The target is a bacterial flavin reductase.

Target sequence: MASILERVPWATWVMTLSYDGNRAGMVVRWVQRCATEPVLVSVAVKKCHSLEPLIRDSRGFALNLIDESDRLLLKKFDSYHAPDELGDPFDALEVSRWATGSPILKRARAAIDCEVVRHLDLEADCELFIGQVHEAKIVTPGG

Starting minibinder sequence: HHEENLDALQRELIPVFRRALSQFEAADGLTAEEYVELGERLAAQAEREMNEAVAQAPPDVQREGAIIANVLKNHFLFIVLEKAAEVEAN

All structures and outcomes here are computed predictions, and none has been confirmed by experiment.

## Mutant 1: position 14

Carrying Ile14→Lys in helix 1, the binder is predicted to be weaker than the starting design, which remains the baseline. Ile14 only grazes target Asp121. The lysine lies against that residue, hydrogen-bonds to its backbone and forms a salt bridge with target Glu123, while binder Glu82 loses contact with target Trp30. The new polar contacts may not repay the cost of ordering a flexible side chain and stripping water from it.

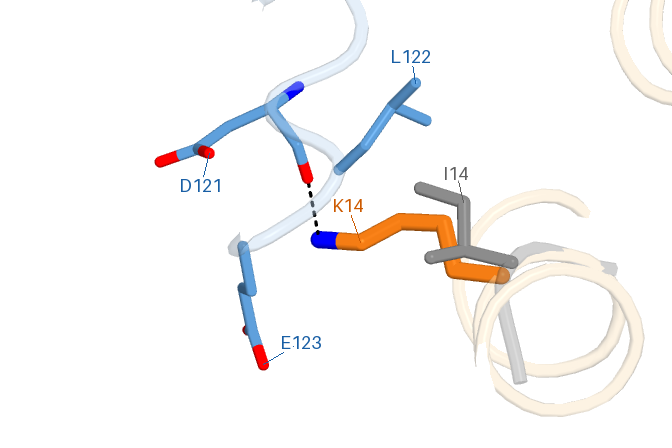
Ile14→Lys beside target Asp121, Leu122 and Glu123, with the old side chain gray, the new one orange and the target's residues blue. Each close-up shows one of several predicted models, with close polar atoms joined by dashes; the text goes by what most predictions agree on, which may be fewer bonds.

## Mutant 2: position 71

The Val71→Lys mutant, built from the baseline, is predicted to be much the weaker binder. Val71 sits in helix 3 and rests against target Cys34 and Ser42, both on strands. With lysine there, the binder has no reliable placement on the target. A long, charged side chain is probably hard to accommodate where a compact nonpolar one fits.

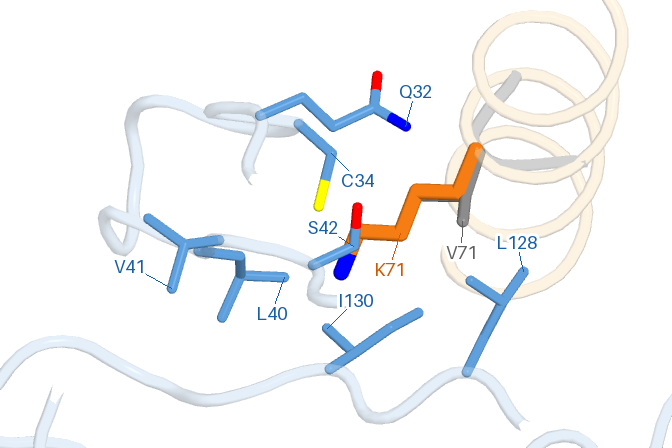
Val71→Lys laid onto the baseline's pose, near target Gln32, Cys34, Ser42 and Ile130.

## Mutant 3: positions 3, 72 and 82

Glu3→Tyr, Leu72→Lys and Glu82→Tyr together bring a large predicted impairment. In the baseline, Glu3 forms a salt bridge with target Arg118, Leu72 meets target Leu120, and Glu82 leans on target Trp30. The mutant yields no dependable complex. Putting a charge against Leu120 is a plausible cause, but this mutant cannot separate the three changes.

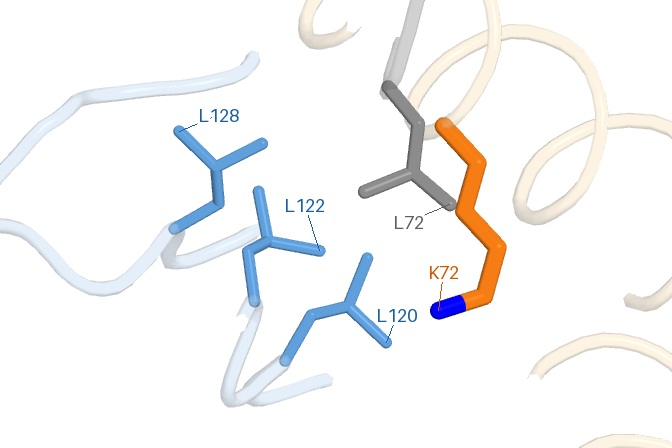
Leu72→Lys with target Leu120, Leu122 and Leu128.

## Mutant 4: position 71

In the modelled complex, the Val71→Tyr mutant binds far less favorably than the baseline. Its position on the target is too uncertain to say what replaces the valine's contacts with target Cys34 and Ser42. Tyrosine is uncharged yet fares poorly, as lysine does, which suggests that room at this site is limited.

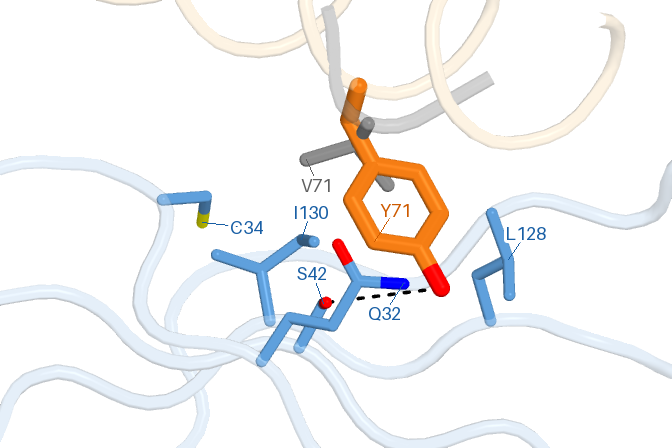
Val71→Tyr among target Gln32, Cys34, Ser42, Leu128 and Ile130.

## Mutant 5: position 10

With Gln10→Met in helix 1, the binder is expected to be far weaker than the baseline. The glutamine hydrogen-bonds to target Arg118 and to the backbone of target His119. Methionine is similar in size but lacks the amide, and settles against target Leu120 instead.

Target Arg118 also loses its salt bridge with binder Asp7 and gains one with binder Glu64. Binder Arg18 gives up its hydrogen bond to the backbone of target Leu122, and binder Ile67 leaves target Ala35. The amide therefore seems to help hold helix 1 in register.

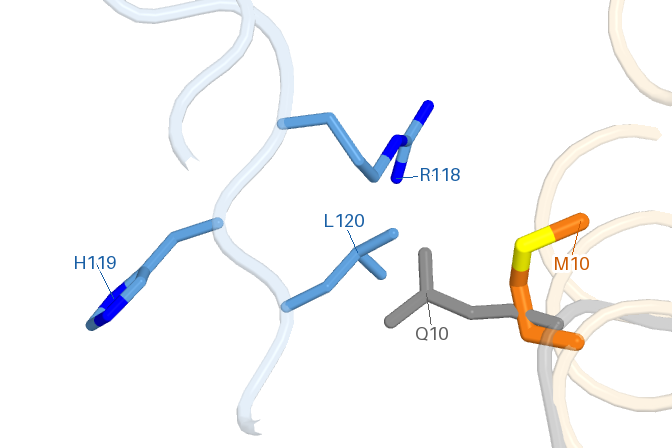
Gln10→Met next to target Arg118, His119 and Leu120.

## Mutant 6: positions 6, 40 and 72

Built from the baseline with Leu6→Lys, Glu40→His and Leu72→Met, this mutant is a much weaker binder in the predictions. Leu6 normally lies against target Arg118 and Leu72 against target Leu120, while Glu40 in helix 2 has no lasting contact with the target. No trustworthy arrangement emerges for the mutant. Lysine may repel Arg118, and methionine may fit less well than branched leucine, but neither effect is isolated.

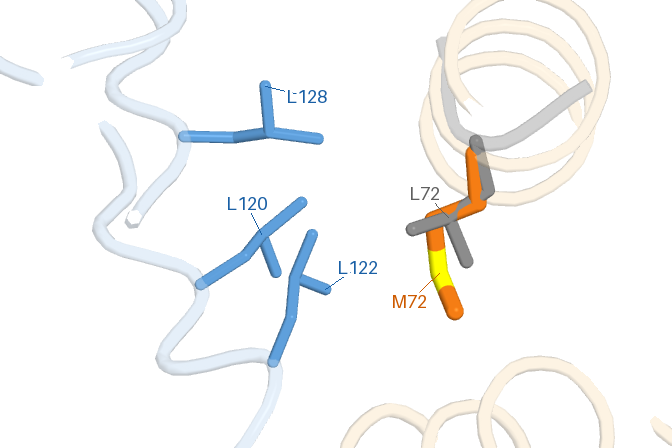
Leu72→Met facing target Leu120, Leu122 and Leu128.

## Mutant 7: position 71

Val71→Leu is a predicted impairment. Leucine keeps the valine's contacts with target Cys34 and Ser42 and also reaches target Gln32 and Ile130, but binder Ile67 loses touch with target Ala35. The penalty is milder than with lysine or tyrosine. All three results fit a tight site, where even one extra carbon may nudge helix 3 out of place despite adding contacts.

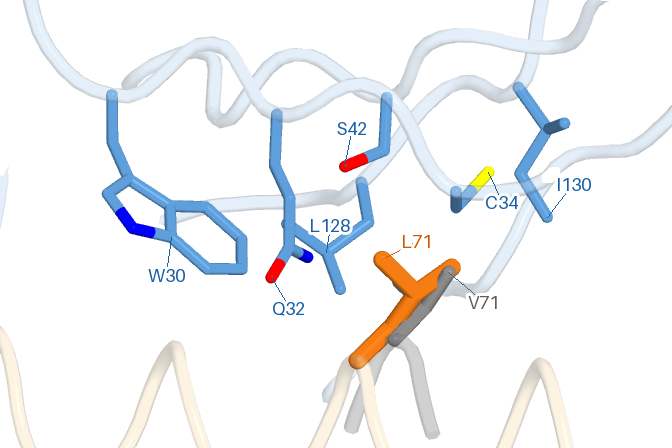
Val71→Leu with target Gln32, Cys34, Ser42 and Ile130.

## Mutant 8: position 3

Modelled with the target, the Glu3→Tyr mutant binds about as favorably as the baseline, and the change is not kept. The salt bridge to target Arg118 disappears, the tyrosine finds no steady partner, and binder Leu81 loses contact with target Leu5. That bridge appears dispensable, perhaps because binder Asp7 also pairs with Arg118. The loss in mutant 3 thus more likely involves its other changes.

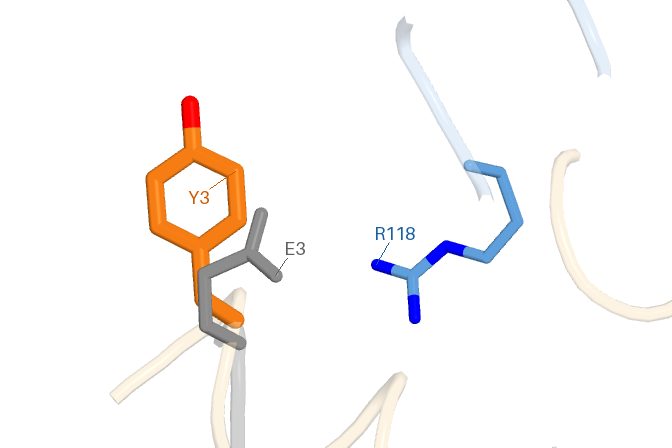
Glu3→Tyr and target Arg118.

## Mutant 9: positions 14, 63 and 81

Carrying Ile14→Ser, Arg63→Lys and Leu81→Glu, the binder is predicted to be far weaker than the baseline. Ser14 brushes target Asp121 as isoleucine does, and Lys63 preserves the hydrogen bond to the backbone of target Glu37. Binder position 81 moves from target Leu5 to target Trp10. These modest shifts do not explain so large a loss, though replacing two hydrophobic side chains with polar ones may contribute.

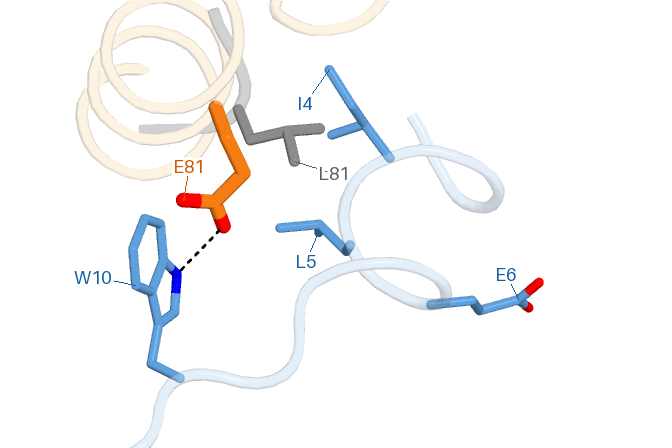
Leu81→Glu near target Ile4, Leu5, Glu6 and Trp10.

## Mutant 10: position 78

The Phe78→Ala mutant, made from the baseline, is predicted to be the stronger binder and becomes the new baseline. Both side chains touch target Trp30 from helix 3, so the ring is not required for that contact. The smaller residue may let the helix settle more comfortably in this sequence, but the contacts show no clear reason for the gain.

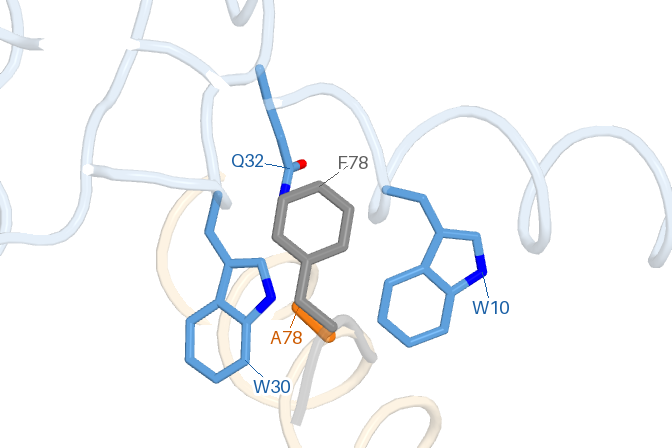
Phe78→Ala beside target Trp10, Trp30 and Gln32.

## Mutant 11: position 6

For Leu6→Gln, the prediction is a large impairment relative to the Ala78 baseline. Glutamine still lies against target Arg118, but binder Gln10 loses its hydrogen bonds to Arg118 and the target His119 backbone, and binder Ile68 also parts from Arg118. Binder Glu64 gains a salt bridge to that arginine, and binder Leu81 meets target Ile4.

Leucine may brace the arginine where Gln10 can reach it. Mutant 5 likewise loses the Gln10 hydrogen bonds and gains the Glu64 bridge, with a similarly poor result.

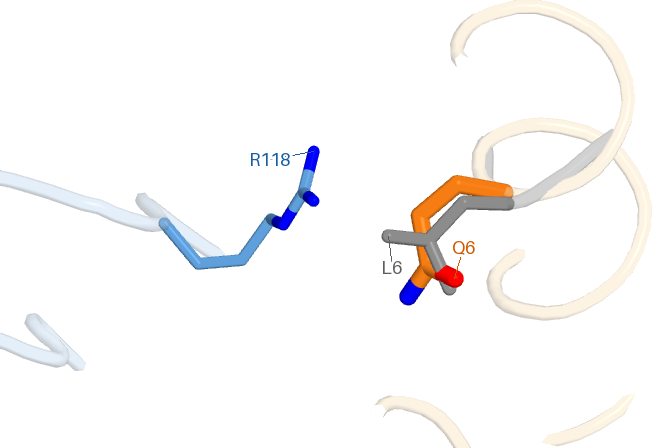
Leu6→Gln and target Arg118.

## Mutant 12: positions 63, 78 and 81

In the computed complex, the mutant with Arg63→Lys, Ala78→Phe and Leu81→Ala binds about as favorably as the baseline, which stays in place. Lys63 only skims target Glu37, where arginine makes a backbone hydrogen bond. Phe78 keeps target Trp30 and adds target Val8. Ala81 lightly touches target Leu5 and Trp10, whereas Leu81 has no steady partner in this baseline. The changes may offset one another, so none can be called neutral alone.

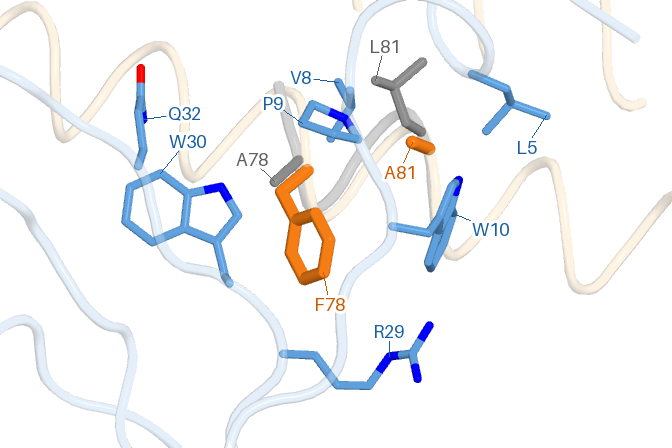
Ala78→Phe and Leu81→Ala with target Leu5, Val8, Trp10 and Trp30.

## Mutant 13: position 72

With Leu72→His in helix 3, the binder is expected to be far weaker than the baseline. Leucine makes a hydrophobic contact with target Leu120, and the histidine mutant cannot be placed with any certainty. A polar, flat ring probably suits this aliphatic patch poorly. Mutants 3 and 6 also replace Leu72 and fare badly, which is consistent with a need for both its shape and its nonpolar character.

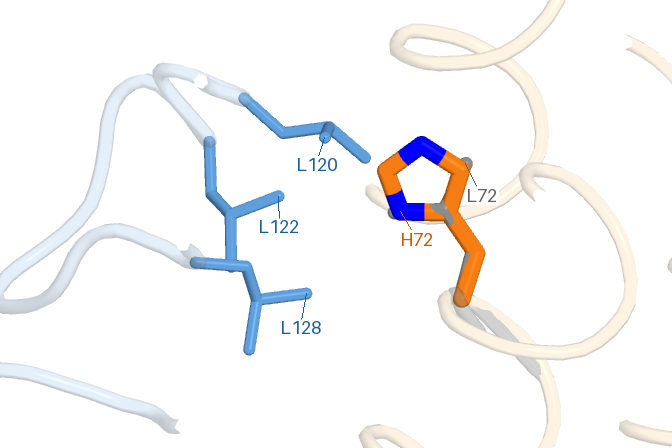
Leu72→His laid onto the baseline's pose, near target Leu120, Leu122 and Leu128.

## Mutant 14: positions 6, 75 and 82

Adding Leu6→Tyr, His75→Asn and Glu82→Arg to the baseline gives a much weaker predicted binder. Before the changes, Leu6 contacts target Arg118, His75 rests on target Trp30 and Leu128, and Glu82 also touches Trp30. Afterward there is no convincing bound arrangement. Added bulk at position 6, loss of the ring at 75 and charge reversal at 82 could each be responsible.

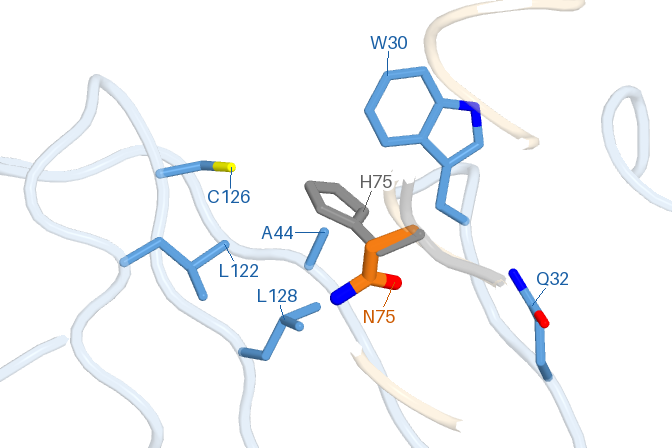
His75→Asn laid onto the baseline's pose, among target Trp30, Ala44, Leu122 and Leu128.

## Mutant 15: positions 63, 67 and 68

Arg63→Val, Ile67→Thr and Ile68→Val, all in helix 3, amount to a large predicted impairment. Val63 loses the arginine's hydrogen bond to the backbone of target Glu37. Thr67 touches target Cys34 in place of Leu40, and Val68 retains target Leu120 but no longer reaches Arg118. Shortening all three side chains probably loosens this stretch of the interface, though the share of each is unknown.

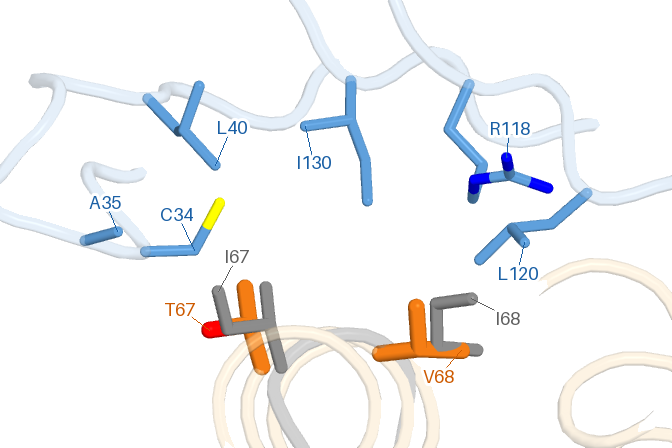
Ile68→Val and Ile67→Thr with target Cys34, Leu40, Arg118 and Leu120.

## Mutant 16: position 75

In the modelled complex, the His75→Tyr mutant binds more favorably than the baseline, and the change is carried forward alongside Ala78. Tyrosine keeps the histidine's contacts with target Trp30 and Leu128 and extends to target Ala44 and Leu122. Its larger ring appears to fill a mostly hydrophobic recess more completely, outweighing the loss of binder Glu82's contact with Trp30.

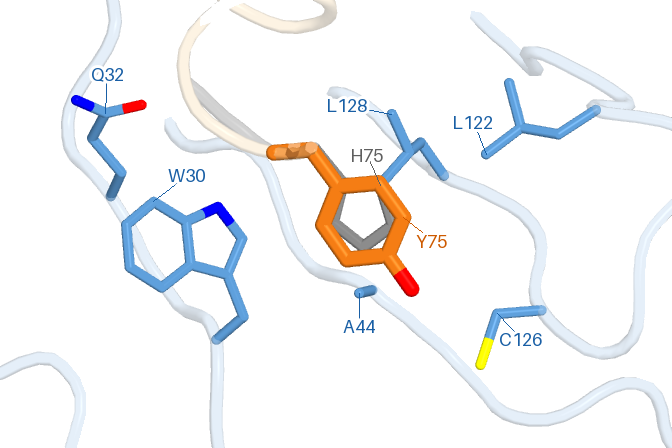
His75→Tyr among target Trp30, Ala44, Leu122 and Leu128.

## Mutant 17: positions 28, 45 and 78

Carrying Asp28→Pro, Gln45→Ser and Ala78→Phe, the binder is predicted to be stronger than the baseline, and all three changes are kept. Binder positions 28, in a loop, and 45, in helix 2, have no persistent target contact before or after. Phe78 reaches target Trp10 as well as Trp30. Binder Gln10 now also lies against target Arg118 and binder Val71 against Trp30, while binder Ile68 leaves target Leu120.

Proline may stiffen the loop, or the phenyl ring may fit better beside binder Tyr75, but no single change can be credited. Since removing this ring helps in mutant 10, its value may depend on the surrounding sequence.

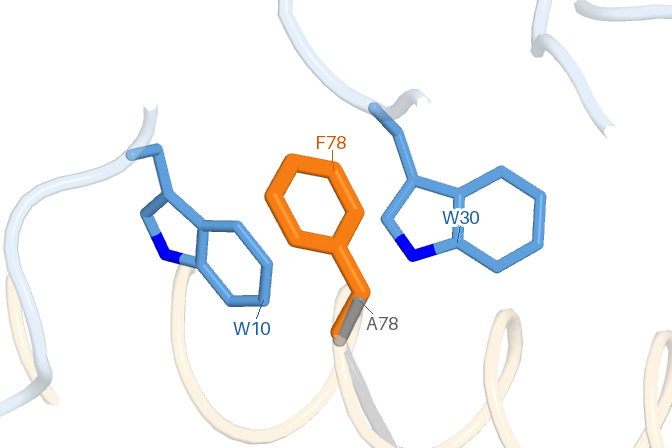
Ala78→Phe with target Trp10 and Trp30.

## The resulting design

Mutant 17 is the best design overall and is predicted to bind far better than the start. With position 78 back to phenylalanine, its net changes are Asp28→Pro, Gln45→Ser and His75→Tyr.

Final sequence: HHEENLDALQRELIPVFRRALSQFEAAPGLTAEEYVELGERLAASAEREMNEAVAQAPPDVQREGAIIANVLKNYFLFIVLEKAAEVEAN

Its complex is modelled with confidence. Helix 1 follows the target from Arg118 to Glu123, helix 3 covers the strand surface around target Trp30, Cys34 and Leu128, and Val36 in helix 2 touches target Met1.

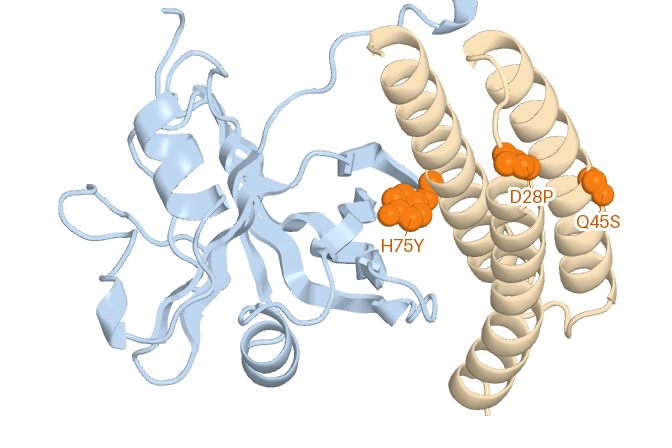
The whole final complex, with the target pale blue, the binder pale orange and the side chains that differ from the start as orange spheres.

## What this target wants

On helix 3, the predictions favor a closely fitted, largely nonpolar face: compact valine at 71 against target Cys34 and Ser42, leucine at 72 against target Leu120, and tyrosine at 75 among target Trp30, Ala44, Leu122 and Leu128. They also favor keeping binder Arg63, Ile67 and Ile68, judged as a group. Position 78 accepts alanine or phenylalanine, depending on context.

On helix 1, they favor Leu6 against target Arg118 and the Gln10 amide bonded to Arg118 and the target His119 backbone, whereas Glu3 is replaceable. Binder Asp7, Phe17, Arg18 and Asn74 contact target Arg118, Leu122, Glu123 and Gln32 respectively, but no mutant changes them.

The predictions disfavor larger residues at binder position 71, polar replacements at 6 and 72, loss of the amide at 10, and lysine at 14. Extra contacts alone are a poor guide, since Lys14 and Leu71 both add them and both weaken predicted binding.